Mutating a minibinder against a bacterial IS200-like transposase domain protein

A phenylalanine at the very end of the chain was the most distinctive residue of the site on this target, a bacterial transposase IS200-like domain-containing protein. The rest of the site was mostly loops, mixing greasy and charged side chains. The binder was a helical miniprotein of 63 residues.

Target sequence: MLKRYEHRPAHLLLNNASYFITGSIYLKRHLLNDQLKEQLTALLQQTFTEFSWTLEHWVVLNNHYHLMAFSHKGEDLPKIIGRVHYQSGQLIRKAYPSNLPAWWNYWDYCPRDEKDYLIHLNYLLNNPVKHGYTKNLADYPFSSFHQHIEKVGRENLRRQFSDNPKYQSLILTEDDF

Starting binder: VRTFEDYRRLFDDMMEDEPYFSNEDLYRFYKAVKRFVRRNGDEEARKLLREVEAVLRRRGILQ

Structure prediction before any mutation:
């Protein structure tokens, strides 16, 4: 259950800071089909906008998501994620009735500087390849990758990955097993 | 910090919805239980590990 698993406290609920956020389906079940991924993405975009946060990047996989969002008021994060998980959880349970909760914990982390931000952004964007969903990121539709490559261009994106390679060895502490 | 009861509950929950778990996720759970048994190797924990191993063998992930 989400409320049975403590998310890691944010270091400080900073204003005017970026947050790297991970949410997982309970026990990492692969419950998010394509329709649910679209609905979850829409809920994320709507809810972050309603709280005046900027959802900069996202990726949604079958059993988890990663977000990069800019915060004007960091204390809003539990309310944002709580609302998204409540509303999407109802959709998930309708599609897949179960006595188990839909969502597990979420985790948040504030990148410390631009290099750290780019390492986490690369991790986020590369996640469909990391988990074996695709060999080519252009082929995975449930990601802000497409908007990002159009905005920065292929050459700049290639440099972003090559100049910040530590995403390949990044180990996140959201292992709830 | 997880207890034996936590891992038993998680495993029972996983088996309730087993088809929704990938081999990768089951293997990660196995590694977590294995680490737990190394620290706390009483008989109940070892029995749980054997049950998890049996699932992995059925899936062809573990010899």
């Amino acid at each position: 259950m989400l409320k049975r698993y403590e998310h890691r406290p944010a270091h400080l609920l900073l204003n005017n800071a970026s947050y790297f956020i991970t949410g997982s389906i309970y026990l990492k079940r692969h419950l998010l089909n394509d329709q649910l991924k679209e609905q979850l993405t829409a809920l994320l975009q709507q809810t972050f906008t309603e709280f005046s946060w900027t959802l900069e990047h996202w990726v949604v996989l079958n059993n988890h998501y990663h977000l990069m969002a800019f915060s004007h008021k960091g204390e809003d994060l539990p309310k944002i994620i709580g609302r998204v998980h409540y509303q999407s959880g109802q959709l998930i349970r309708k599609a897949y009735p179960s006595n188990l909760p839909a969502w597990w914990n979420y985790w948040d982390y504030c990148p410390r500087d631009e290099k750290d931000y780019l390492i986490h952004l690369n991790y986020l964007l590369n996640n469909p390849v990391k988990h074996g969903y695709t060999k080519n990121l252009a082929d995975y539709p449930f990601s802000s990758f497409h908007q990002h490559i159009e905005k920065v261009g292929r050459e700049n994106l290639r440099r972003q990955f090559s100049d910040n390679p530590k995403y390949q060895s990044l180990i996140l502490t959201e292992d709830d097993f | 910090v997880r207890t034996f009861e936590d891992y038993r509950r998680l495993f029972d929950d996983m088996m309730e919805d087993e088809p929704y778990f990938s081999n990768e996720d089951l293997y990660r759970f196995y590694k977590a239980v294995k680490r737990f048994v190394r620290r706390n190797g009483d008989e109940e924990a070892r029995k749980l590990l054997r049950e998890v191993e049996a699932v992995l063998r059925r899936r062809g992930i573990l010899q």

All structures and binding outcomes here were computed, with no affinity measurements behind them. Each design carried mutations in the binder and was compared with the parent sequence, meaning the best design up to that point.

Design 1. Arginine 2 was changed to histidine and tyrosine 20 to leucine, both in loops. Arg2 had rested against target Tyr5 and Phe177 and hydrogen-bonded to the Asp176 backbone. Tyr20 had touched target Arg29, Leu31 and Tyr96, with a backbone hydrogen bond to His30. The modelled interface was plausibly less stable, and the parent stayed. No reliable pose emerged to implicate either mutation.

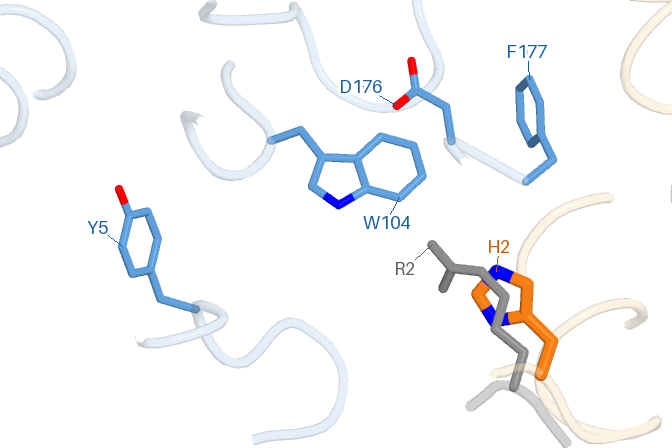
Arginine 2 to histidine near target Tyr5, Asp176 and Phe177, with the old side chain gray, the new one orange and target residues blue. In every panel, a dashed line is a polar contact in that particular model; the description keeps to bonds found in a majority of the models.

Design 2. Arginine 2 to histidine was paired with arginine 28 to lysine. Binder Arg28, in the second helix, had lain against target Phe177, close to the like charge of target Lys28. The predicted binding outlook was likely negative, and both were dropped. The pose was again uncertain.

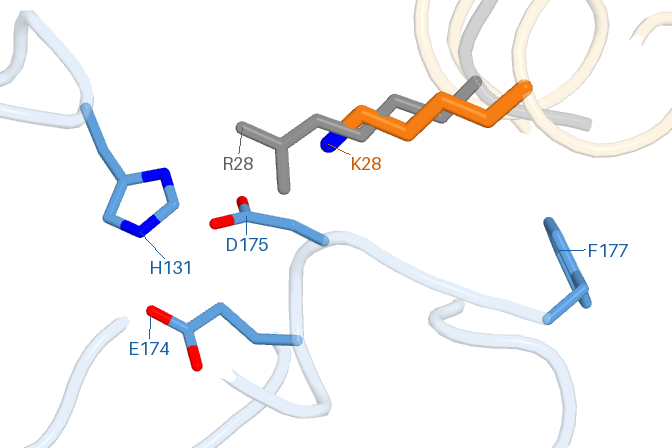
Arginine 28 to lysine near target His131, Asp175 and Phe177.

Design 3. Arginine 2 to histidine came with glutamate 16 to glutamine. Glu16, in the first helix, had only grazed target Asn99 and Leu100. Relative to the parent, computed binding deteriorated, with no dependable pose. Suspicion fell on the recurring histidine, which is shorter than arginine, mostly uncharged, and perhaps ill-suited to the target's acidic tail.

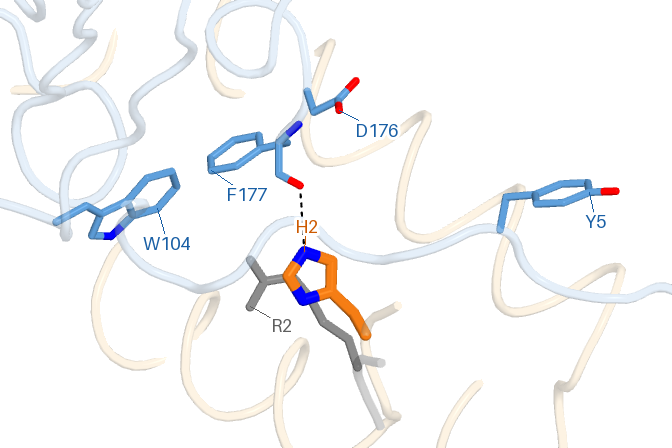
Arginine 2 to histidine beside target Tyr5, Trp104, Asp176 and Phe177.

Design 4. Leucine 10 became methionine and aspartate 17 became glutamate. Leu10, in the first helix, had touched target Leu27. Asp17, in the following loop, had contacted target Arg29 and Leu100, salt-bridging the former and hydrogen-bonding to Ser98. Introducing the pair was predicted to raise binding, and this became the parent. Met10 reached target Trp104 and Phe177 as well as Leu27, while Glu17 kept the aspartate's contacts. The repulsive pairing of binder Arg28 with target Lys28 also disappeared. A longer, flexible hydrophobic side chain may have filled the space better, though neither mutation was tested alone.

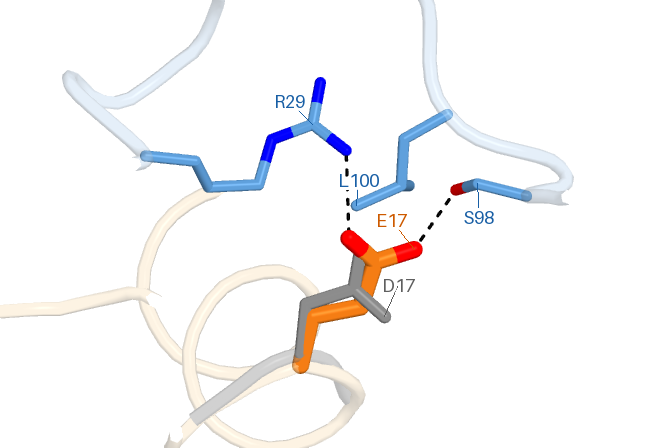
Aspartate 17 to glutamate among target Arg29, Ser98 and Leu100.

Design 5. Tyrosine 7 went to glutamine and phenylalanine 21 to asparagine. Tyr7, in the first helix, had brushed target Phe177, and Phe21, in the loop, had lain on target Leu27 and Arg29. The computed interface was plausibly less stable, so neither was kept. Gln7 found no lasting partner and Asn21 hardly reached its two neighbors. Binder Ala32 left Phe177, and the like-charge pairing returned. Polar amides may have suited these formerly aromatic positions poorly.

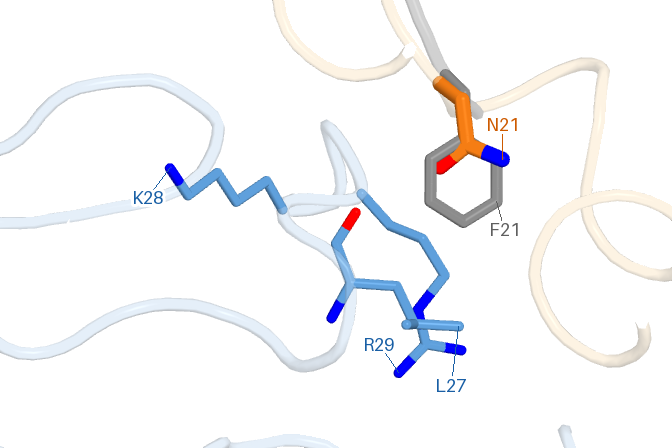
Phenylalanine 21 to asparagine beside target Leu27, Lys28 and Arg29.

Design 6. The mutations were arginine 2 to methionine and aspartate 13 to serine. In this parent, Arg2 touched target Phe177 and hydrogen-bonded to its backbone. Asp13, in the first helix, contacted target Tyr26 and Leu100 and hydrogen-bonded to the tyrosine. The predicted outlook was strongly negative, and the parent stood. No trustworthy pose was found. Methionine cannot donate arginine's hydrogen bond, and serine might have fallen short of Tyr26.

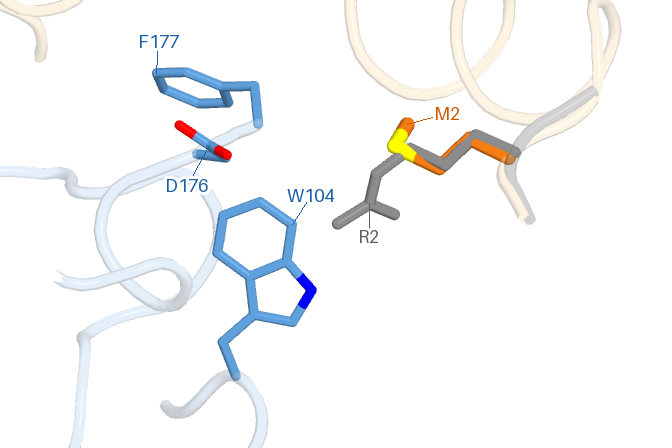
Arginine 2 to methionine, laid onto the earlier pose, near target Trp104, Asp176 and Phe177.

Design 7. Phenylalanine 21 became valine and phenylalanine 29 became leucine. The first had covered target Leu27 and Arg29, and the second, in the second helix, had met target Phe177. Against the parent, modelled binding deteriorated sharply, and both were discarded. The binder could not be placed with confidence. Losing the aromatic pairing with Phe177 was one possible cause.

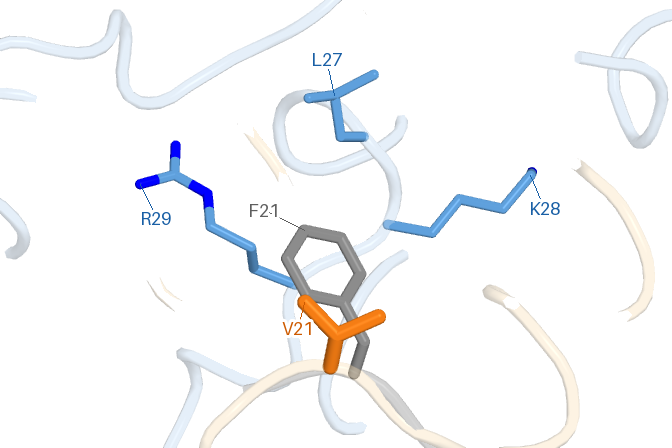
Phenylalanine 21 to valine, laid onto the earlier pose, beside target Leu27, Lys28 and Arg29.

Design 8. Tyrosine 20 to leucine was combined with arginine 28 to lysine. Tyr20 still touched target Arg29, His30, Leu31 and Tyr96, while binder Arg28 lay on Phe177, now near the positive target Lys130. The pair was expected to raise binding and was carried forward. Leu20 retained only Tyr96. Binder Lys28 stayed on Phe177 without the nearby like charge, and binder Arg35 gained a salt bridge to target Asp176, so better electrostatics may have contributed. Both mutations had earlier fared worse alongside His2, which deepened the suspicion of that histidine.

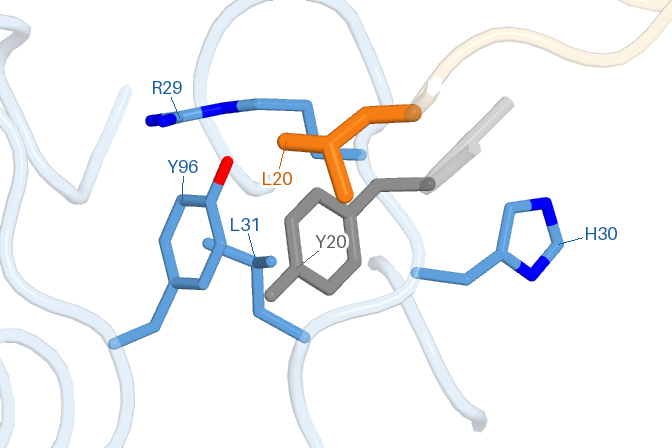
Tyrosine 20 to leucine among target Arg29, His30, Leu31 and Tyr96.

Design 9. Arginine 2 to histidine was joined by asparagine 40 to tyrosine. Arg2 had held target Phe177 by packing and a hydrogen bond, whereas Asn40, in the second helix, had no consistent target contact. The predicted interface was plausibly less stable, leaving the parent in place. His2 only skimmed Phe177 and Tyr40 stayed clear of the target, making position 2 the likelier cause.

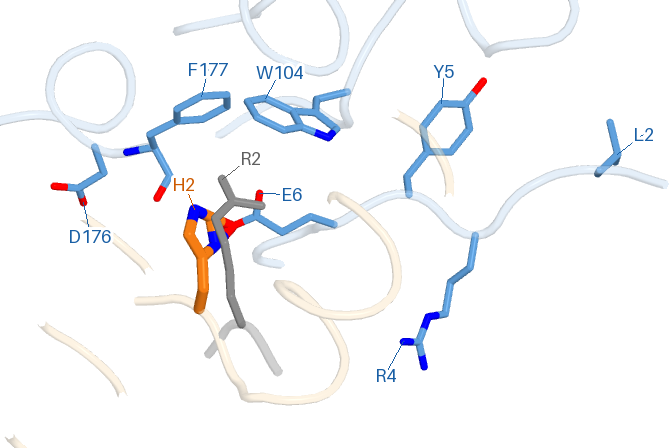
Arginine 2 to histidine with target Tyr5, Trp104, Asp176 and Phe177 among the residues drawn.

Design 10. Arginine 9 went to tryptophan and lysine 28 to tyrosine. Arg9, in the first helix, had lightly touched target Tyr26, and binder Lys28 had rested on Phe177. The computed binding outlook was markedly negative, and neither was retained. Trp9 made no persistent contact, while Tyr28 still met Phe177. These contacts did not explain so large a drop.

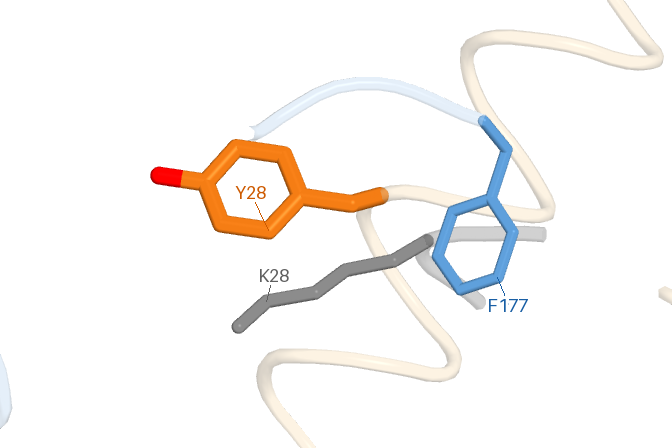
Lysine 28 to tyrosine against target Phe177.

Design 11. Aspartate 13 became alanine and lysine 28 returned to arginine. Asp13 had engaged target Tyr26 and Leu100, and binder Lys28 had engaged Phe177. Predicted binding deteriorated relative to the parent, which was kept. Ala13 touched only Leu100, and Arg28 again approached target Lys130. Binder Met14 and Glu17 lost contact with target Leu27 and Leu100, respectively. New hydrogen bonds from binder Leu20 and Glu24 to target His30 and His131 apparently did not compensate.

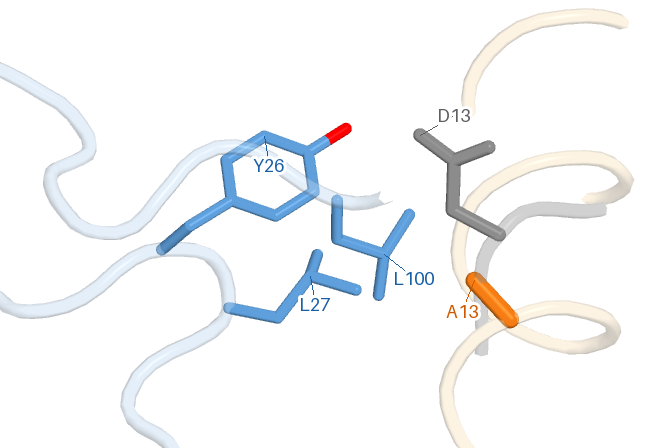
Aspartate 13 to alanine near target Tyr26, Leu27 and Leu100.

Design 12. Aspartate 13 was changed to tyrosine and phenylalanine 29 to aspartate. These had been partners of target Tyr26 and Leu100, and of target Phe177, respectively. Introducing them was predicted to lower binding greatly, and they were set aside. No convincing pose remained. A charge against a phenyl ring would be costly, and tyrosine might not have fitted the aspartate's place.

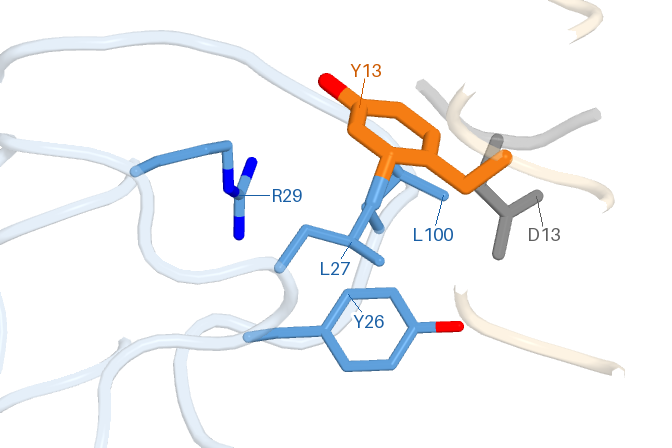
Aspartate 13 to tyrosine near target Tyr26, Leu27, Arg29 and Leu100.

Design 13. Glutamate 16 and lysine 31, in the first and second helices, each became glutamine. Neither had contacted the target consistently. The modelled interface was plausibly more stable, and this became the parent. Gln16 just grazed target Leu100, Gln31 stayed away, and binder Ala32 lost its contact with Phe177. The contacts offered no clear reason for the gain.

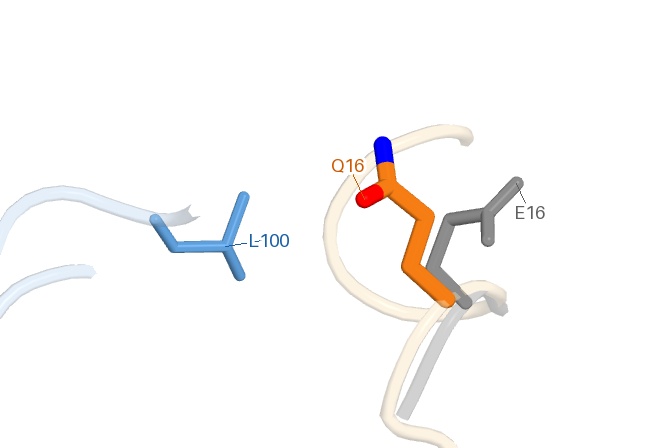
Glutamate 16 to glutamine beside target Leu100.

Design 14. Valine 1 went to isoleucine and leucine 20 back to tyrosine. The Val1 backbone had hydrogen-bonded to target His7, and Leu20 had touched target Tyr96. The predicted outlook was strongly negative, so the parent stayed. Ile1 lost that bond, but Tyr20 recovered its original contacts and binder Met14 reached Phe177. The loss went unexplained, showing that more contacts need not mean a better prediction.

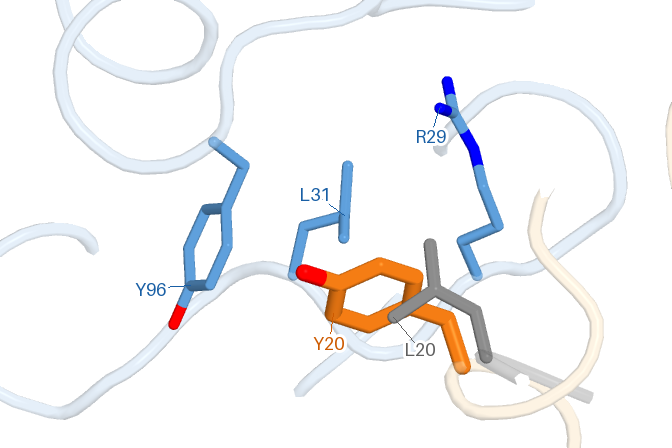
Leucine 20 to tyrosine among target Arg29, Leu31 and Tyr96.

Design 15. Aspartate 13 became leucine and glutamate 17 became arginine. Asp13 had hydrogen-bonded to target Tyr26. Glu17 had salt-bridged target Arg29, hydrogen-bonded to Ser98 and touched Tyr96 and Leu100. Computed binding deteriorated steeply from the parent, and both were rejected. The pose was unresolved. Leucine offers no side-chain hydrogen bond, and an arginine facing Arg29 would probably turn attraction into repulsion.

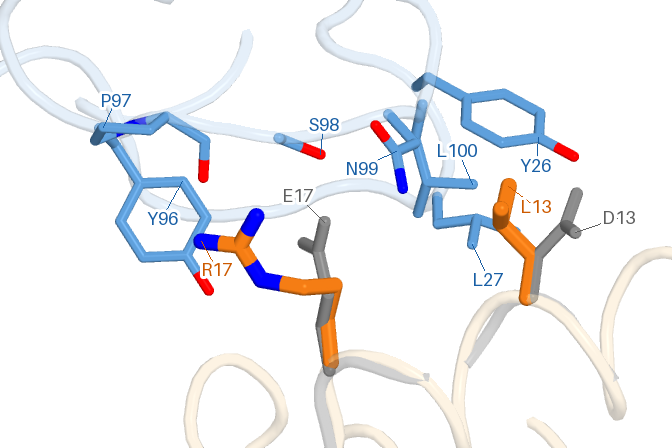
Aspartate 13 to leucine and glutamate 17 to arginine, laid onto the earlier pose, near target Tyr26, Tyr96, Ser98 and Leu100.

Design 16. Valine 1 went to methionine and phenylalanine 21 to valine. Val1 had bonded through its backbone to target His7, and Phe21 had lain on target Leu27 and Arg29. Introducing the two was predicted to raise binding, giving a new parent. Met1 had no stable contact and Val21 only brushed its partners. Binder Met14 replaced Met10 against Phe177, and Arg2 lost its hydrogen bond there. Binder Glu17 packed against target Arg29, and Leu20 regained the backbone bond to His30, so the smaller valine may have let the loop settle closer. Its tolerance here pointed to Leu29 as the likelier problem in design 7.

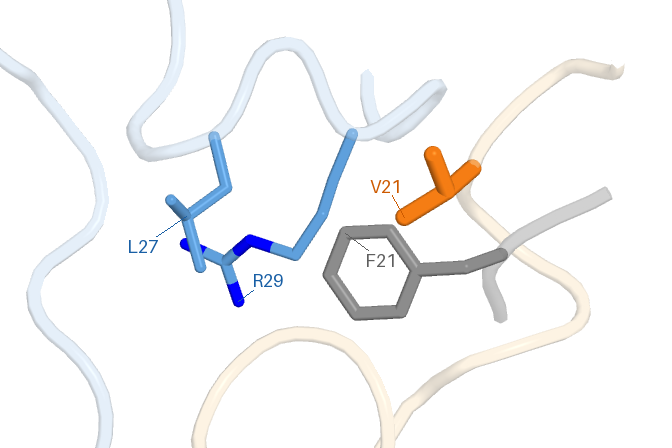
Phenylalanine 21 to valine beside target Leu27 and Arg29.

Design 17. Arginine 2 became valine and serine 22 became methionine. Arg2 had lain against target Phe177, and Ser22, in the loop, against target His30. The modelled interface was plausibly far less stable, and the parent was retained. Val2 met target Trp107 and Thr173 instead, and Met22 had no regular partner. The binder may have shifted on losing both original contacts.

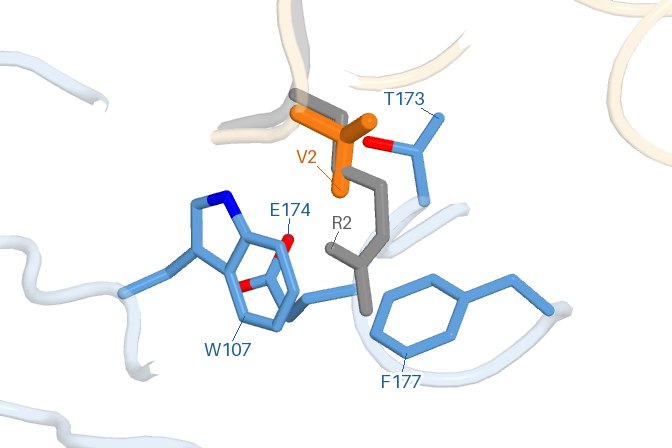
Arginine 2 to valine near target Trp107, Thr173, Glu174 and Phe177, with the old binder laid onto the new pose.

Design 18. Tyrosine 7 went to phenylalanine and glutamate 17 to alanine. Tyr7 had skimmed target Phe177, while Glu17 had engaged target Arg29, Tyr96, Ser98 and Leu100. The computed binding outlook was likely negative, and neither was kept. Phe7 lost touch with the target, Ala17 retained only packing against Arg29, and binder Met10 left Trp104. The missing salt bridge and hydrogen bond were the most plausible cause.

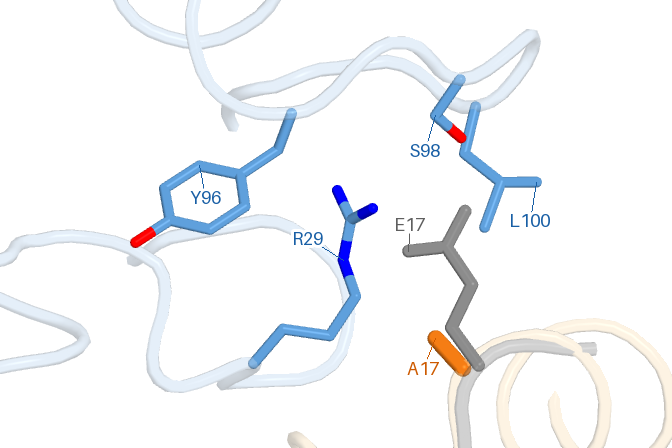
Glutamate 17 to alanine among target Arg29, Tyr96, Ser98 and Leu100.

Design 16 was the best overall, carrying the mutations of designs 4, 8, 13 and 16. Its predicted binding was far better than the starting binder's, and its interface was modelled with confidence.

Final binder: MRTFEDYRRMFDDMMQEEPLVSNEDLYKFYQAVKRFVRRNGDEEARKLLREVEAVLRRRGILQ

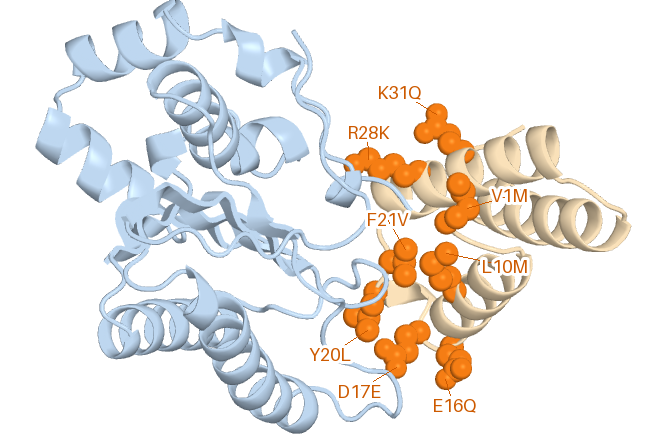
The final complex, with the target pale blue, the binder pale orange and side chains that differ from the start as orange spheres.

The predictions favored surrounding target Phe177 with binder Arg2, Met14, Asp25, Lys28, Phe29 and Ala32, with Arg35 salt-bridging the neighboring Asp176. Along the target's loops, they favored flexible hydrophobic methionines at binder positions 10 and 14 against Leu27, aspartate at 13 for Tyr26, and glutamate at 17 for Arg29 and Ser98. Modest hydrophobic residues sufficed at 20 and 21, and a small serine sat against target His30. Binder Glu24 and Asp25 added hydrogen bonds to target His131 and Asn63. Lysine was preferred at binder position 28, although it too ended up near target Lys130.

The predictions disfavored replacing binder Arg2, Asp13 or Phe29, and removing or reversing the negative charge at 17. Every design that did so ranked below its parent, though mutations always came in pairs, so each position's share remained an inference.